The target is a BrnT family toxin from Burkholderiaceae.

Target sequence: MRISFDPGKDVANNVKHGISLAMAAEIDWSDVMARPDTRSDYRELREIGFGFIGDRLYCVVFTQRGETFHVISLRKANMREVQDYAASY

Starting nanobody, numbered sequentially along the chain: EVQLVESGGGLVQAGGSLGLSCSASGLAVSSASTGWYRQAPGKQREFVARIFRRGTIVYADTVKGRFTISRDNAKNTVYLQMNSLKPEDTAVYYCSSRAGSGEEYWGQGTLVTVSS

Structure prediction before any mutation:
Amino acid sequence: MRISFDPGKDVANNVKHGISLAMAAEIDWSDVMARPDTRSDYRELREIGFGFIGDRLYCVVFTQRGETFHVISLRKANMREVQDYAASY
Amino acid sequence: EVQLVESGGGLVQAGGSLGLSCSASGLAVSSASTGWYRQAPGKQREFVARIFRRGTIVYADTVKGRFTISRDNAKNTVYLQMNSLKPEDTAVYYCSSRAGSGEEYWGQGTLVTVSS
Repeated sequence: MRISFDPGKDVANNVKHGISLAMAAEIDWSDVMARPDTRSDYRELREIGFGFIGDRLYCVVFTQRGETFHVISLRKANMREVQDYAASY
Repeated sequence: EVQLVESGGGLVQAGGSLGLSCSASGLAVSSASTGWYRQAPGKQREFVARIFRRGTIVYADTVKGRFTISRDNAKNTVYLQMNSLKPEDTAVYYCSSRAGSGEEYWGQGTLVTVSS
């Protein structure tokens, strides 16, 4: 699994969430459940996914570029999102 | 061939306890995410509890504090201990396991009836 990200987005994500986008490489992508992000740019499909780093569920916004996942944002999932993930898995 | 077989269902009085088992063959529960679901007559199937491959556990709010999911890798079995049972817990209980990308398997179900 290859991860890329824009350095400017990484700085912004770290300011907002205290998390580097580089941490997306630690996600267990084999368990990620994703859906299209309809709030985003129509020229490139973004996806909202949920996946674990260790015992903690994270929400990752990304776009697939060939064999690379280009990560746009990364944050911890809230309690409702954890419940929905487990129920829909 | 993968098979999941639920067992332990039966009739129990309200306030009682019952333990369910989900025995797997052809799939290692240590490498899978296994969940329990239930369906009462005429109702939609609802999530009960899940134990993920890495051991993280999530419960539905309706059973939290009363039900406990656990996994025995040596016996290749996932358990659901149900305590403080209520008539509203009456349903057919199913286990489901997912290993790797997108391979989902279901058991046949076991009936739990909780009487007042």

All structures and binding effects described here are computed estimates, and none has been checked by experiment.

## Candidate 1: positions 54 and 104

Arg54Ser and Glu104Pro together lower the predicted affinity. Arg54, in the binder's CDR2, forms salt bridges with target Asp28 and Asp31 and rests against target Phe52. Serine is short and neutral, and it only grazes the target's Phe52, Gly54 and Asp55. In CDR3, proline gives up the faint contact that Glu104 makes with target Tyr89. Binder Thr56 gains a hydrogen bond to the backbone of target Asp55, but the lost charge pairing probably matters more. The starting design remains the current lead.

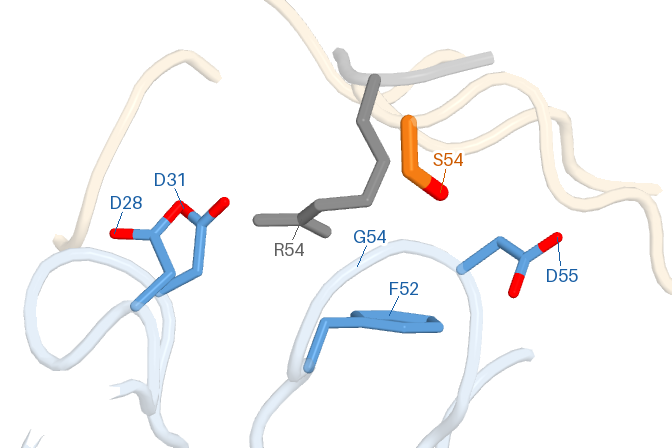
Arg54Ser near target Asp28, Asp31 and Phe52, with the old side chain in gray, the new one in orange and target residues in blue. Dashes in these pictures mark polar contacts in a single prediction; a bond that most other predictions lack is treated as absent in the text.

## Candidate 2: positions 56 and 104

With Thr56Gln and Glu104Leu, predicted binding is stronger. Binder Thr56, in CDR2, lies against target Phe52 and hydrogen-bonds to target Asp55. The longer glutamine keeps the ring contact and bonds instead to the backbone of target Gly54. Leu104 has no consistent partner, though removing a glutamate may help near a surface bearing several aspartates. Either swap could be responsible, and both pass into the current lead.

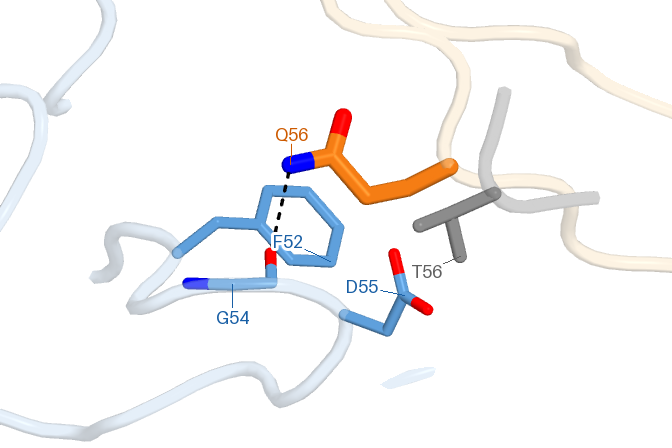
Thr56Gln beside target Phe52, Gly54 and Asp55.

## Candidate 3: positions 58 and 100

Predicted affinity falls sharply with Val58His and Gly100Val. In the current lead, binder Val58 sits against Val82 and Ala86 on a target helix, while Gly100 in CDR3 has no lasting contact. The candidate cannot be placed reliably on the target, so there are no new contacts to read. A larger, polar histidine may fit poorly against that small nonpolar patch, and valine may restrict CDR3. Neither swap is kept.

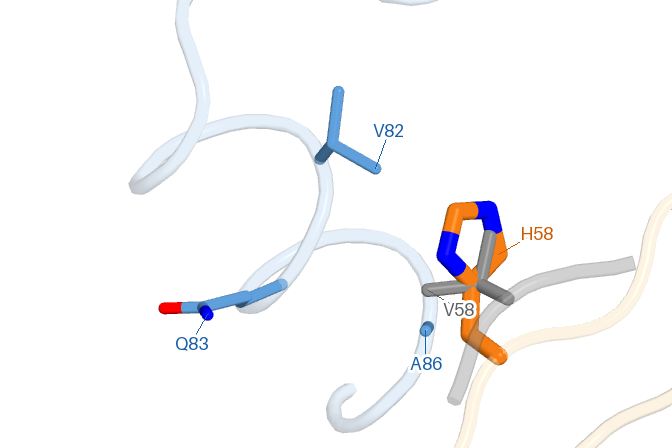
Val58His next to target Val82, Gln83 and Ala86.

## Candidate 4: positions 59 and 99

Tyr59Val and Ala99Leu increase the predicted affinity. Binder residue 59, at the end of CDR2, hydrogen-bonds to target Gln83 through its backbone, and valine does this just as tyrosine does. Residue 99 in CDR3 makes no persistent contact before or after. The visible gain is at binder Asp61, a framework residue, which now leans on target Gln83 and adds a backbone hydrogen bond to it. The effect may therefore be an indirect adjustment of the fit. This candidate becomes the current lead.

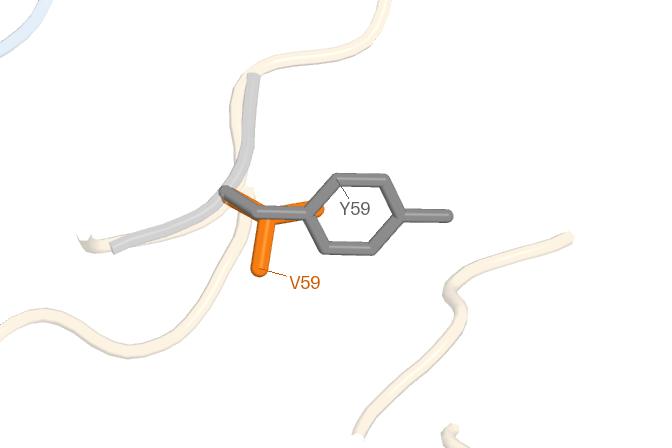
Tyr59Val, with no target residue near enough to be drawn.

## Candidate 5: positions 33 and 104

The pair Ser33Arg and Leu104Phe gives weaker predicted binding. Locally, both look attractive. Arg33, in the binder's CDR1, keeps serine's contact with target Tyr89 and adds a salt bridge to target Asp31. Phe104 settles against Tyr89, which leucine only brushes in the current lead. However, binder Arg50 loses its packing against target Ala86 and Tyr89, and binder Phe52 loses Tyr89 too. The added bulk seems to disturb the arrangement around the tyrosine, costing more than the new contacts return. Both swaps are dropped.

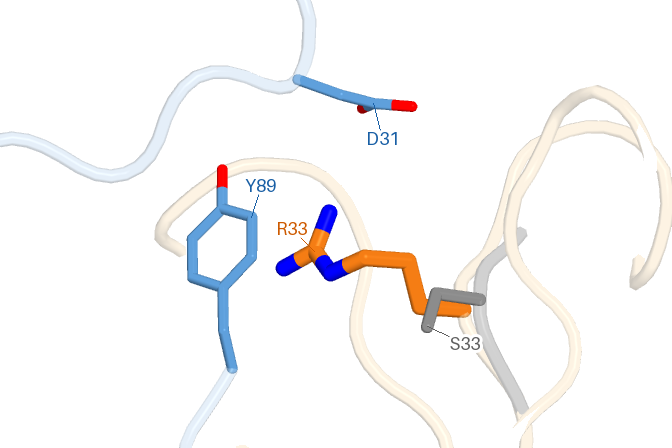
Ser33Arg with target Asp31 and Tyr89.

## Candidate 6: positions 33 and 52

For Ser33Ala with Phe52Tyr, predicted affinity is much lower. Binder Phe52, in CDR2, lies among the target's Phe52, Tyr85, Ala86 and Tyr89, and binder Ser33 also touches Tyr89. With one hydroxyl added and another removed, the model finds no convincing complex. Burying a tyrosine hydroxyl in this largely aromatic site could be costly, although the loss of the serine may contribute. The current lead stands.

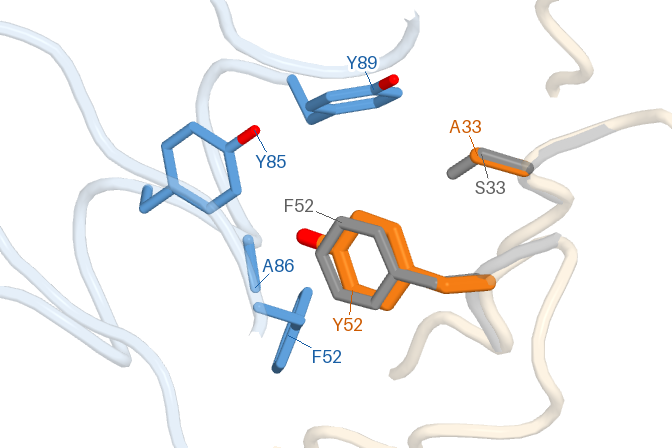
Phe52Tyr and Ser33Ala, overlaid on the earlier design's pose, with target Phe52, Tyr85, Ala86 and Tyr89.

## Candidate 7: positions 33 and 100

Ser33Glu and Gly100Tyr greatly decrease the predicted affinity. Both binder positions meet target Tyr89 in the current lead, Ser33 by packing and Gly100, by now, through a backbone hydrogen bond. The candidate's placement is too uncertain to interpret. Glutamate would bring negative charge close to target Asp31, and tyrosine would put a large ring where there was no side chain, so either could be at fault. Neither is carried forward.

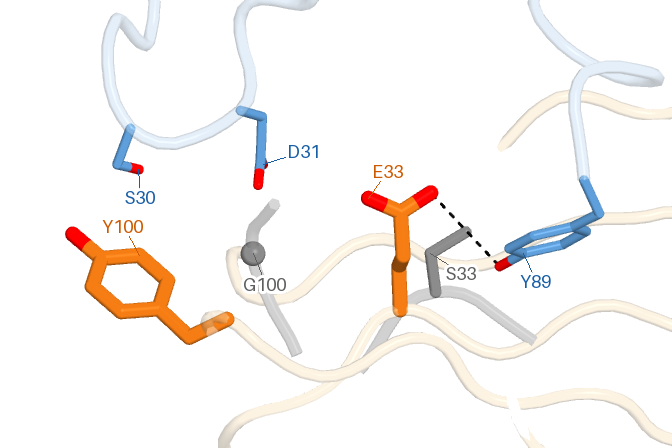
Ser33Glu and Gly100Tyr near target Ser30, Asp31 and Tyr89.

## Candidate 8: positions 58 and 104

Predicted binding is far weaker with Val58Leu and Leu104Tyr, and no dependable binding mode emerges. Leucine preserves the nonpolar character of binder Val58 but reaches farther toward target Val82 and Ala86. Together with the histidine of candidate 3, this suggests limited room against the helix. Tyr104 could also crowd target Tyr89, as phenylalanine may in candidate 5. The current lead is unchanged.

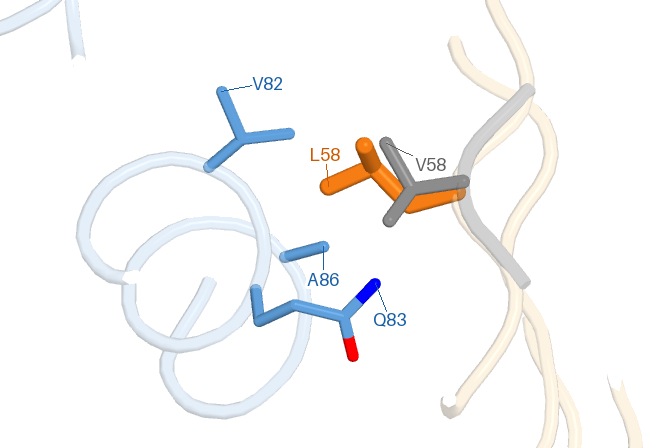
Val58Leu, superimposed on the earlier design's pose, with target Val82, Gln83 and Ala86.

## Candidate 9: positions 52 and 53

Combining Phe52Ile with Arg53Lys lowers the predicted affinity substantially. The binder docks in a different way, with Ile52 against target Asp31 and Met33, away from the aromatic cluster that phenylalanine occupies. Binder Arg53 in the current lead pairs with both target Asp28 and Asp31. Lys53 keeps the Asp28 salt bridge, hydrogen-bonds to target Ser30 and lies against Ser30 and Asp31. These contacts belong to another arrangement, and the shift suggests that the original CDR2 pair helps set the binder's orientation. The candidate is set aside.

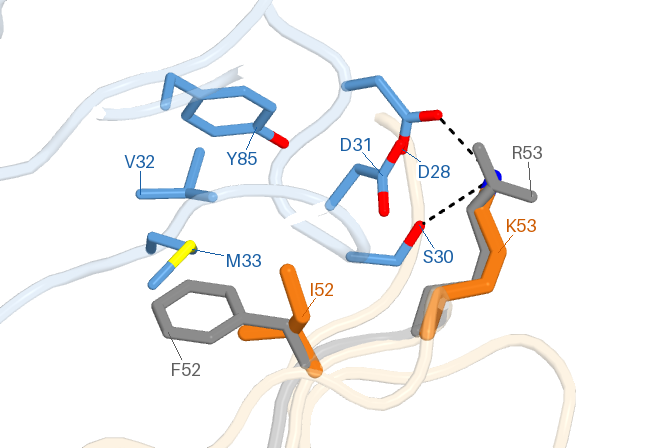
Phe52Ile and Arg53Lys, with the old binder laid onto the new pose, near target Asp28, Ser30, Asp31 and Met33.

## Candidate 10: positions 53 and 98

A large decrease in predicted affinity follows Arg53Leu and Arg98Glu. Leucine cannot replace the salt bridges from binder Arg53 to target Asp28 and Asp31. In CDR3, glutamate reverses the charge of Arg98, whose long side chain lies against target Tyr89. The model cannot settle on a complex, plausibly because the binder has lost so much positive charge opposite an acidic surface. Both arginines stay.

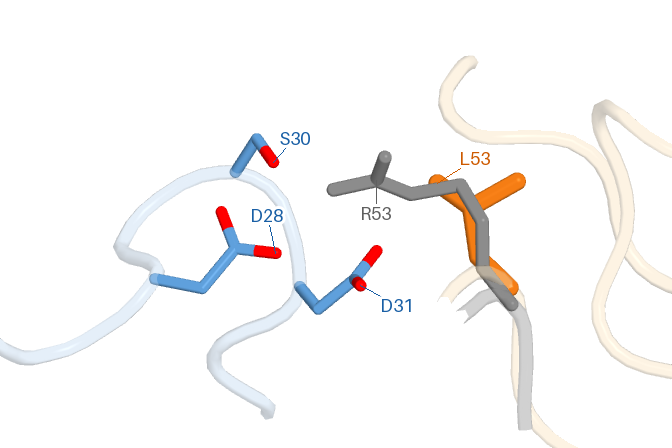
Arg53Leu facing target Asp28, Ser30 and Asp31.

## Candidate 11: positions 50 and 100

With Arg50Leu and Gly100Leu, predicted affinity is far lower. Binder Arg50, at the start of CDR2, hydrogen-bonds to the backbone of target Ala86 and fits against Ala86 and Tyr89. Leucine offers nonpolar surface but no side-chain donor. The second swap may also upset the backbone bond from binder Gly100 to target Tyr89. Without a trustworthy docked structure these remain guesses, and the current lead is retained.

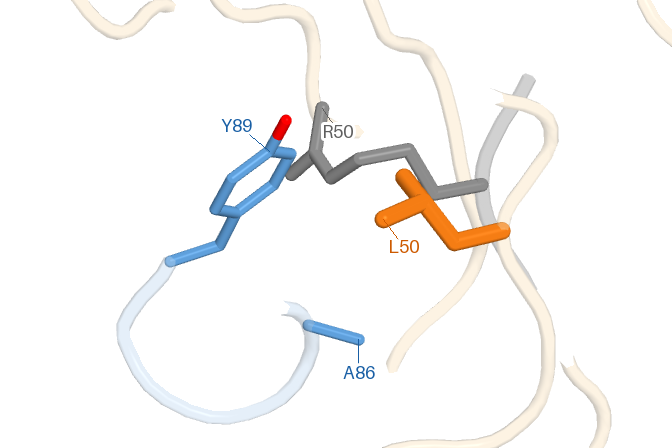
Arg50Leu beside target Ala86 and Tyr89.

## Candidate 12: positions 54 and 100

Arg54His and Gly100Val weaken predicted binding. In the current lead, binder Arg54 rests on target Asp28 and forms a salt bridge with it, whereas the mostly neutral histidine makes only a hydrogen bond. Val100 loses glycine's backbone bond to target Tyr89 and just skims target Ser30 and Asp31. A new bond from binder Arg50 to the Tyr89 backbone does not appear to compensate, and the swaps are discarded. Since Val100 still allows docking here, His58 may be the larger problem in candidate 3.

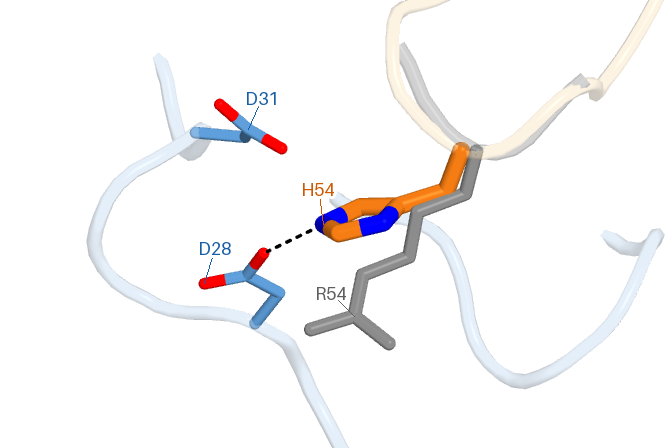
Arg54His near target Asp28 and Asp31.

## Candidate 13: positions 54 and 100

Predicted affinity decreases with Arg54Phe and Gly100Gln. Binder Phe54 has no charge to offer target Asp28 and hardly reaches it. Gln100 finds a hydrogen bond to target Ser30 but gives up the backbone bond to target Tyr89. The same two interactions disappear as in candidate 12, which supports their value without telling us which matters more. The current lead holds.

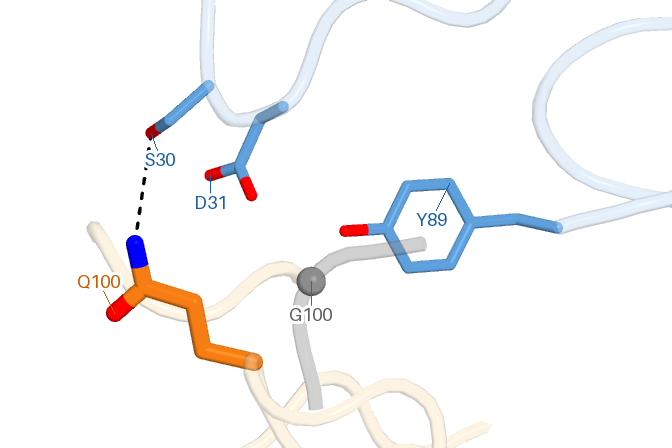
Gly100Gln with target Ser30, Asp31 and Tyr89.

## Candidate 14: positions 54 and 101

Arg54Lys with Ser101Thr gives a higher predicted affinity. Binder Lys54 preserves both the packing and the salt bridge with target Asp28, unlike serine, histidine or phenylalanine. In CDR3, Ser101 has no regular partner, but threonine, with its extra methyl group, nestles against target Asp31 and Met33. Binder Arg98 also gains a hydrogen bond to the backbone of target Tyr89. The new CDR3 contacts are a plausible source of the gain, though lysine may share in it. Both swaps enter the current lead.

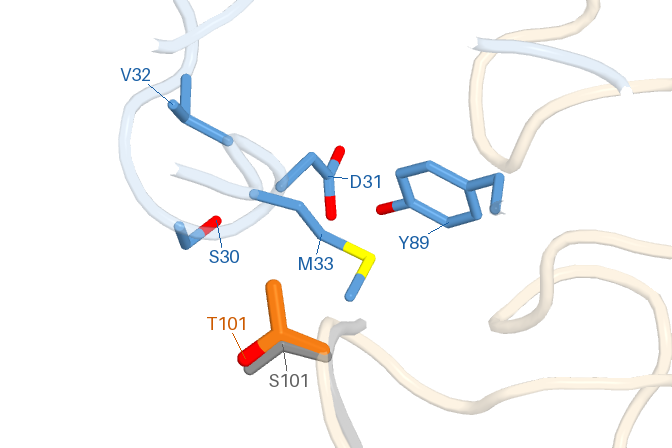
Ser101Thr near target Ser30, Asp31, Met33 and Tyr89.

## Candidate 15: positions 33 and 98

Predicted binding becomes much weaker with Ser33Asn and Arg98Lys. Binder Asn33 loses serine's contact with target Tyr89. Lys98 only grazes that tyrosine, where arginine both packs and bonds to the backbone, so charge alone seems insufficient here. The losses spread: binder Gly100 no longer bonds to Tyr89, Thr101 leaves target Asp31, and framework Tyr37 stops packing against target Ala87. The residues around Tyr89 appear to depend on one another. Neither swap is adopted.

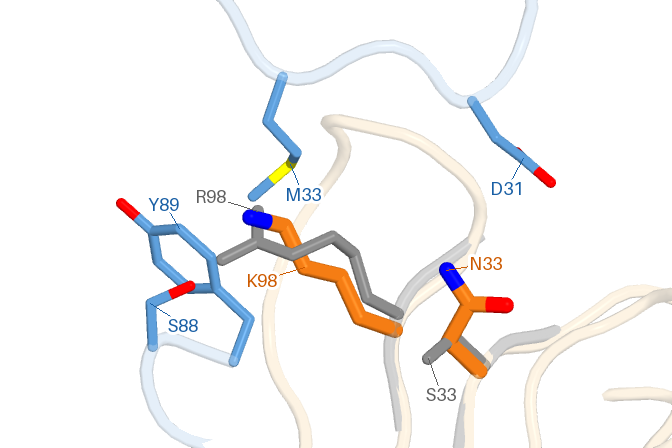
Arg98Lys and Ser33Asn with target Asp31, Met33, Ser88 and Tyr89.

## Candidate 16: positions 52 and 56

Phe52Tyr and Gln56Val bring a steep decrease in predicted affinity, with no credible placement on the target. Valine cannot make the side-chain hydrogen bond from binder Gln56 to the backbone of target Gly54. Tyrosine again adds a hydroxyl among the target's Phe52, Tyr85 and Tyr89. Seeing the same result as in candidate 6, with a different accompanying swap, strengthens the suspicion that this hydroxyl fits poorly. The current lead stays as it is.

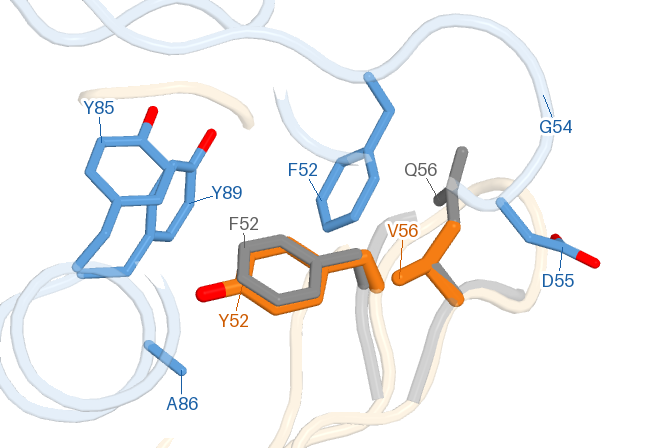
Phe52Tyr and Gln56Val, overlaid on the earlier design's pose, with target Phe52, Gly54, Tyr85 and Tyr89.

## The final design and what the target favors

Candidate 14 is the best overall, carrying Arg54Lys, Thr56Gln, Tyr59Val, Ala99Leu, Ser101Thr and Glu104Leu. Its predicted affinity is much higher than that of the starting nanobody, and its interface is modeled with confidence.

Final sequence: EVQLVESGGGLVQAGGSLGLSCSASGLAVSSASTGWYRQAPGKQREFVARIFRKGQIVVADTVKGRFTISRDNAKNTVYLQMNSLKPEDTAVYYCSSRLGTGELYWGQGTLVTVSS

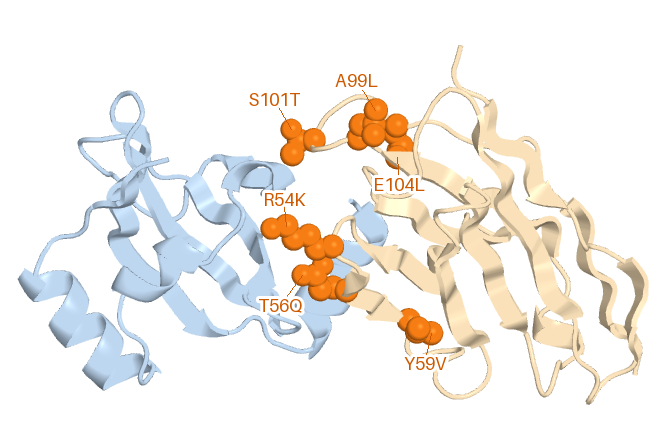
The whole final complex, with the target in pale blue, the binder in pale orange and side chains that differ from the start as orange spheres.

The predictions favor a close fit around the target's last helix and Tyr89, though swaps always come in pairs, so each position's preference is an inference. On the binder, Phe52 supplies a nonpolar ring for the aromatic cluster, and compact Val58 meets target Val82 and Ala86. Small Ser33 and Gly100 flank target Tyr89, while Arg50 and Arg98 combine packing with hydrogen bonds to the target backbone. Framework Tyr37 and Phe47 cover target Ala87, and the backbones of binder Val59 and Asp61 hold target Gln83.

At the acidic patch of target Asp28 and Asp31, the models favor positive charge, with arginine at binder position 53 and lysine or arginine at 54. Binder Gln56 offers a polar reach to the backbone of target Gly54, and Thr101 adds modest bulk against target Asp31 and Met33.

The predictions argue against removing those positive charges, replacing binder Phe52, Ser33 or Gly100, enlarging Val58, or putting an aromatic ring at binder position 104. Above all, they disfavor new contacts that come at the expense of the existing ones around target Tyr89.